Design review of a minibinder against a cyanobacterial tRNA-guanine(15) transglycosylase-like domain-containing protein

Target sequence: MSTPPPECLHYQDDLNIPFVHIGNYLERHINVVKKNQKLLMKPWIALGGIVPNLLRAPQAISHSRILENLLHFCQEFKNQKLHVFGIGGTATLHIAALLGIHSVDSSGWRNRAARGLIQLPGTGERVIADLGNWRGRRLSEDEFNQLKNCPCPACRQHGVEGLKASGVVGFSNRATHNLWVLLEEARLIEEHLLARTYKDWYKEHLDNTMYRPLIDRLVETSLSQYAGAIDSRLISLSNCLES

Starting binder, 94 residues: SEFEKKRESEFFFEIFLEIIEFIKSKKDAEEFVKSLSEEQKKGYKKLAELYEKNPDKFKKFVLKYLNPDYSEEDVDEYIEKNKSRLKLLFSLLS

The site was a largely hydrophobic, helical surface of the target. The binder's first helix ran along it, with Phe11, Ile15, Ile19 and Phe22 covering a strip from the target's Leu183 and Trp180, past Trp109, to Phe171 and Val168. Binder Arg7 and Glu18 formed salt bridges with target Glu184 and Arg110, respectively. All structures and effects on binding here are computed judgments of a modelled interface, and none was measured.

Each step was compared with the reference, the best design up to that point. Edited positions always belong to the binder.

The first step combined F22W, Q40H, K64E and L66H. Phe22 had rested on the target's Val168 and Phe171, and Gln40 on its Pro153, while Lys64 and Leu66 had no lasting partners. The variant ranked far lower and was dropped. It could not be placed reliably on the target. Tryptophan may have crowded the site, or the fourth helix may have suffered from a charge reversal and a lost leucine, but the causes could not be separated.

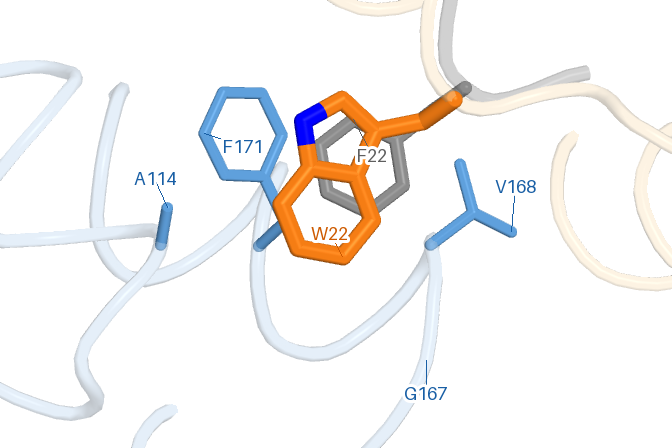
F22W near target Val168 and Phe171, with the old side chain gray, the new one orange and target residues blue. Only one of the repeated predictions is pictured each time, with dashes for its possible hydrogen bonds; only those that persist from model to model count as bonds in the text.

Step two was Y65S, at a fourth-helix tyrosine that made no consistent contact with the target. This design was predicted to bind better and became the reference. The serine only grazed target Ser243, which hardly explains the gain. Removing a bulky ring may have eased the fit near the target's C-terminal tail.

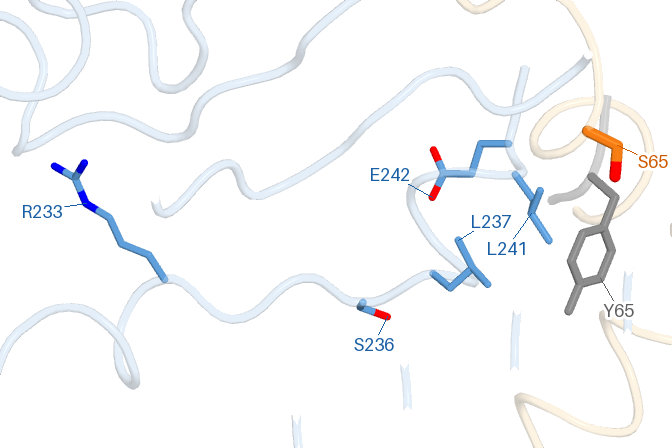
Y65S with target Arg233, Ser236, Leu237, Leu241 and Glu242.

Next came K64H, replacing a lysine that brushed target Glu242 and Ser243. Predicted binding was much worse, so the lysine stayed. The histidine leaned on target Cys240, and the binder shifted. A flexible positive side chain may have suited the nearby glutamate better than a short, mostly neutral ring.

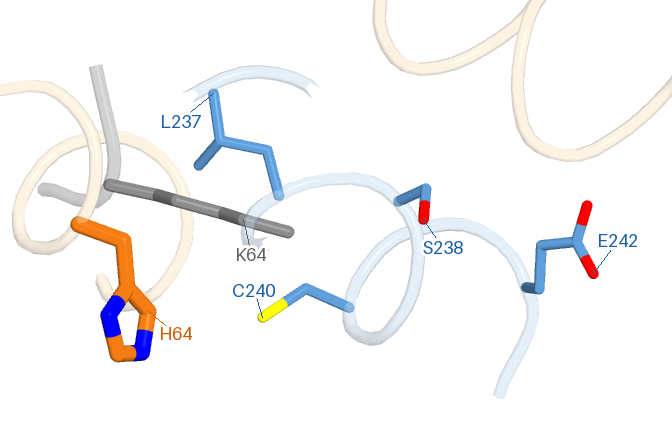
K64H with target Leu237, Ser238, Cys240 and Glu242.

Step four paired L17D with F22Y in the first helix. Leu17 had no regular target partner, and Phe22 lay against target Val168 and Phe171. The pair ranked far lower and was discarded. No dependable binding arrangement emerged. Aspartate is a poor helix former and might have destabilized this one, although the step did not isolate it.

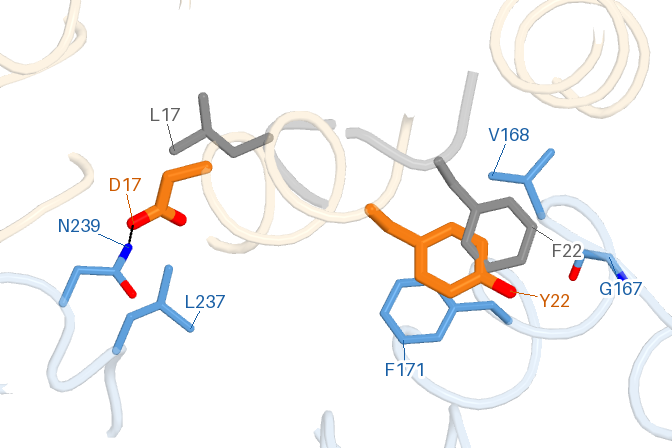
F22Y and L17D with target Val168, Phe171, Leu237 and Asn239.

In step five, R7E and E14F were made together. In the reference, Arg7 lightly touched target Leu183 and Arg187, and Glu14 lay on target Trp109. The result was predicted to bind far worse and was not kept. Glu7 found no partner, Phe14 met target Leu179, and the binder moved, taking its Glu18 off target Phe171 and its Phe22 off Val168. The new ring may have displaced the helix, or Glu7 may have been repelled by target Glu184.

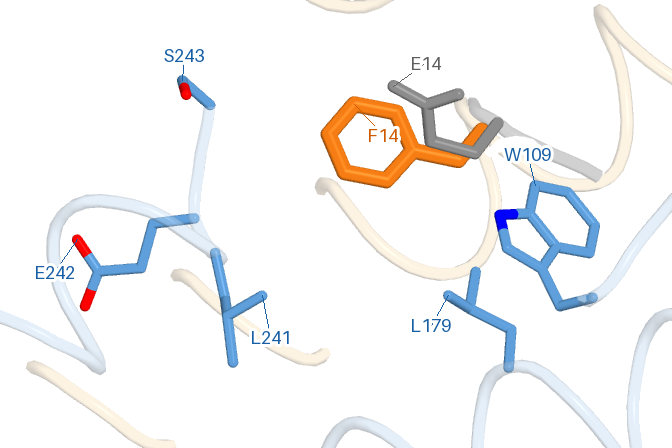
E14F with target Trp109, Leu179 and Leu241.

Step six brought E10L, F11L, E39H and E72D. Glu10 and Glu72 had no persistent target contacts. Phe11 sat among the target's Thr176, Leu179, Trp180 and Leu183, while Glu39 touched its Pro153 and formed a salt bridge with its Arg156. The design ranked higher, and all four edits entered the reference. Leu10 reached target Leu241, and Leu11 exchanged Leu183 for Pro153 while keeping its other neighbors. His39 and Asp72 stayed clear of the target. Improved hydrophobic fit plausibly outweighed the lost salt bridge, though no single edit could be credited.

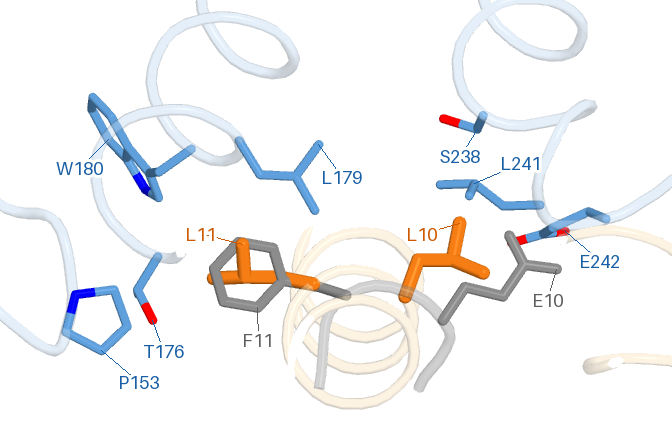
F11L and E10L with target Pro153, Thr176, Leu179, Trp180 and Leu241.

The seventh step joined E18A and D69H. Glu18 had lain against target Trp109, Arg110 and Phe171, pairing its charge with the arginine, and the loop residue Asp69 had skimmed target Met1. Binding was predicted to improve, making this the reference. Ala18 kept the same neighbors, and as the binder shifted, its Glu21 took over the bridge to Arg110. His69 settled against target Trp44 and hydrogen-bonded to it, while binder Ser35 lost a backbone hydrogen bond to target His158. A snugger fit beside the aromatic rings, the new loop contact, or both could account for the gain.

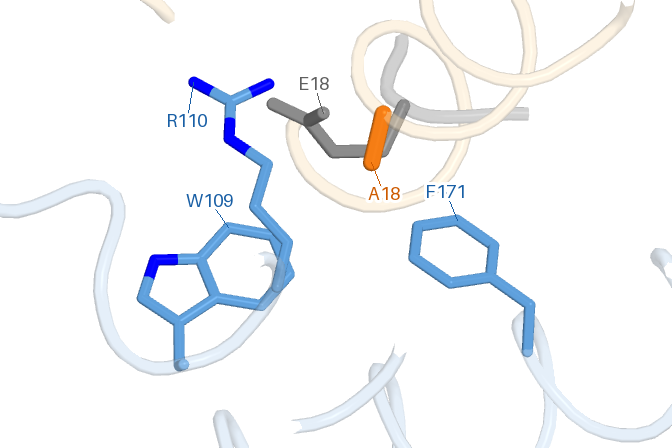
E18A with target Trp109, Arg110 and Phe171.

Step eight tested E14N, where the glutamate touched target Trp109 and Leu179. It ranked about level, leaving the reference unchanged. Asparagine held the same contacts despite a shift of the binder, suggesting that the negative charge mattered little there.

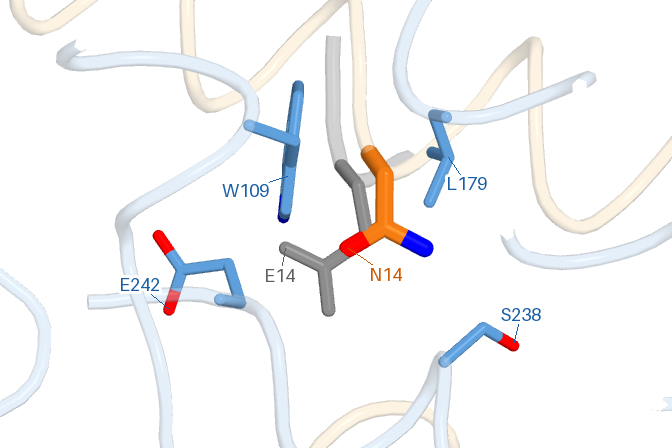
E14N with target Trp109 and Leu179.

Step nine made L10V, E21D, D28N and F32K. Leu10 now rested on target Leu183, and Glu21 paired with target Arg110. In the second helix, Asp28 grazed target Val168, and Phe32 covered Val168 and Ser172. The variant was predicted to bind much worse and was set aside. Its position on the target was uncertain. Shortening two contacting side chains and replacing a hydrophobic ring with a charge could each have contributed.

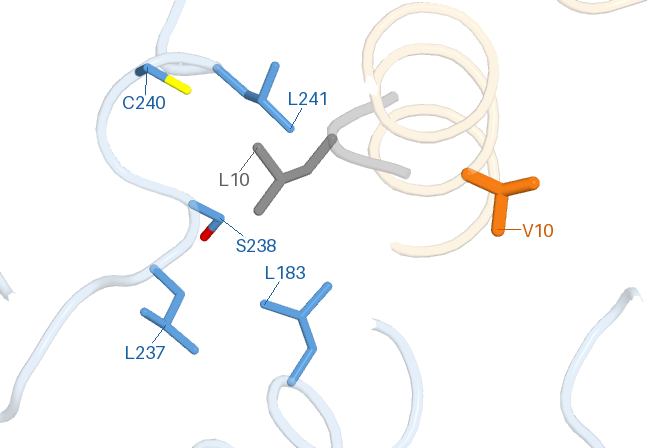
L10V, laid onto the earlier design's pose, with target Leu183, Leu237 and Leu241.

Step ten combined E14N and F22Y. Glu14 bordered target Trp109 and Leu179, and Phe22 met target Gly167, Val168 and Phe171. The ranking was essentially unchanged, and neither edit was adopted. Both new residues kept those partners as the binder shifted. The apparent room for a hydroxyl pointed to L17D as the likelier problem in step four, although the reference had since changed.

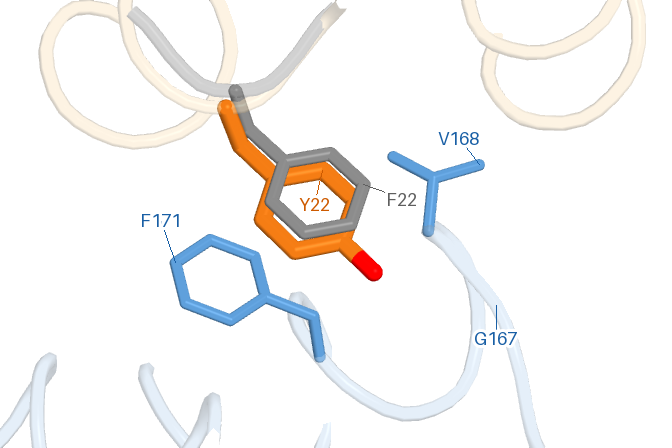
F22Y with target Gly167, Val168 and Phe171.

L11Y and P68S followed in step eleven. Leu11 was nestled against target Pro153, Leu179 and Trp180, and Pro68, in a loop, just reached target Asn239. This variant ranked far lower and was rejected. Tyr11 added target Leu183 to its contacts, but binder Leu10 lost it, and Ser68 made no lasting contact. The shifted binder also brought its Ile19 onto target Val168. A hydroxyl in a hydrophobic patch, or a loop loosened without proline, may have been responsible.

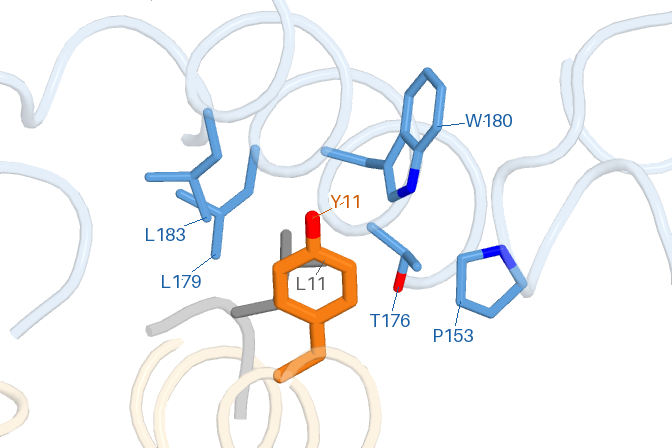
L11Y with target Pro153, Thr176, Leu179, Trp180 and Leu183.

Step twelve was E31F, at a second-helix glutamate on the fringe of target Val168 and Val169. Predicted binding stayed about the same, and the reference stood. The binder moved, but the ring only skimmed the same valines, probably too peripheral to bury much surface.

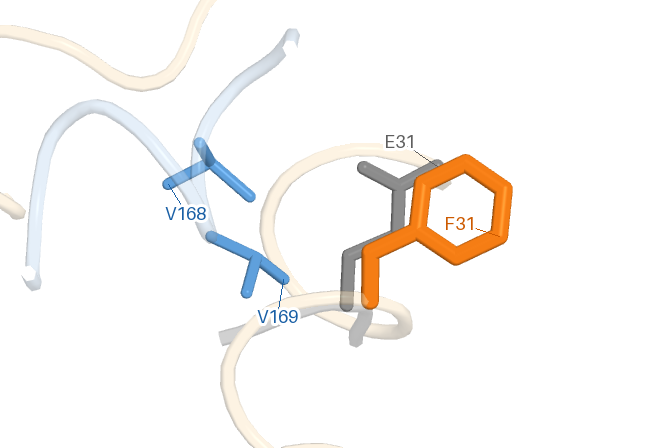
E31F with target Val168 and Val169.

Step thirteen coupled E14N with Y70W. Glu14 lay against target Trp109 and Leu179, and the loop's Tyr70 made slight contact with target His10. The design ranked on a par with the reference and was not retained. With the binder shifted, Asn14 again kept its neighbors, while Trp70 found none, so its larger ring apparently added nothing.

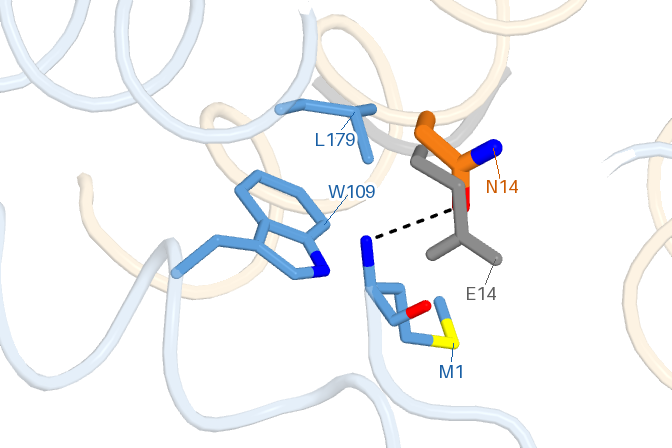
E14N with target Met1, Trp109 and Leu179.

In step fourteen, N67Y replaced a loop asparagine that brushed target Asp105. The prediction showed no appreciable change, so the asparagine remained. The binder shifted and the tyrosine grazed target Arg110, seemingly trading one marginal contact for another.

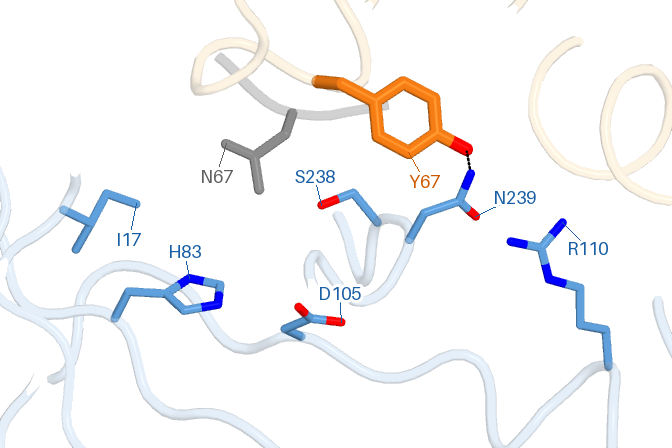
N67Y with target Ile17, His83, Asp105 and Arg110.

Step fifteen was K6R, at a first-helix lysine without a regular target partner. It ranked about the same and was not carried forward. Arginine preserved the charge and only just reached target Ser236, consistent with an exposed position.

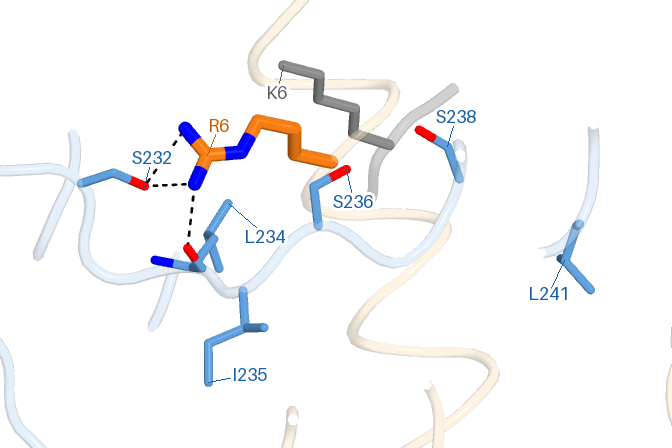
K6R with target Ser232, Ile235, Ser236 and Ser238.

The best design overall came from step seven and carried E10L, F11L, E18A, E39H, Y65S, D69H and E72D. It ranked far higher than the start, with a confidently predicted interface.

Final binder: SEFEKKRESLLFFEIFLAIIEFIKSKKDAEEFVKSLSEHQKKGYKKLAELYEKNPDKFKKFVLKSLNPHYSDEDVDEYIEKNKSRLKLLFSLLS

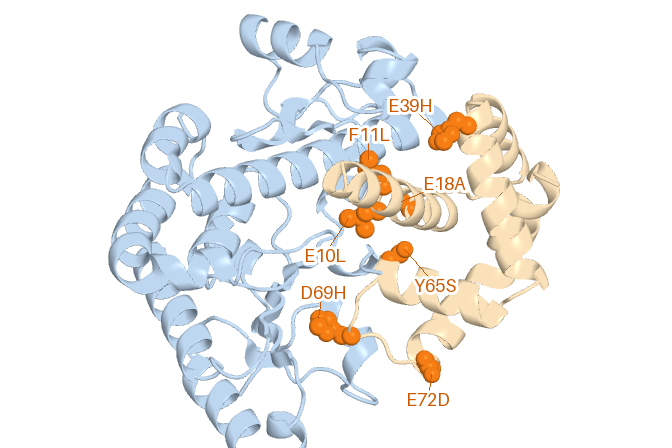
The final complex, with the target pale blue, the binder pale orange and side chains that differ from the start as orange spheres.

The predictions favored a binder whose first helix laid hydrophobic side chains along the target. Leucines at binder positions 10 and 11 covered target Leu183, Pro153, Leu179 and Trp180, while Ile15, Ile19 and a small Ala18 fitted around target Trp109 and Phe171. An aromatic ring at 22, phenylalanine or tyrosine, joined binder Phe32 over target Val168. At the edges, binder Arg7 and Glu21 paired with target Glu184 and Arg110, and binder His69 engaged target Trp44. Position 14 accepted either glutamate or asparagine, and serine was favored over tyrosine at 65.

The clearest edit to avoid was histidine in place of Lys64. Reversing the charge at 7, shortening Leu10 or Glu21, and introducing Tyr11, Phe14, Asp17, Trp22 or Lys32 all deserve caution, though each ranked lower only alongside other edits. Larger rings at peripheral positions 31, 67 and 70 brought no predicted benefit.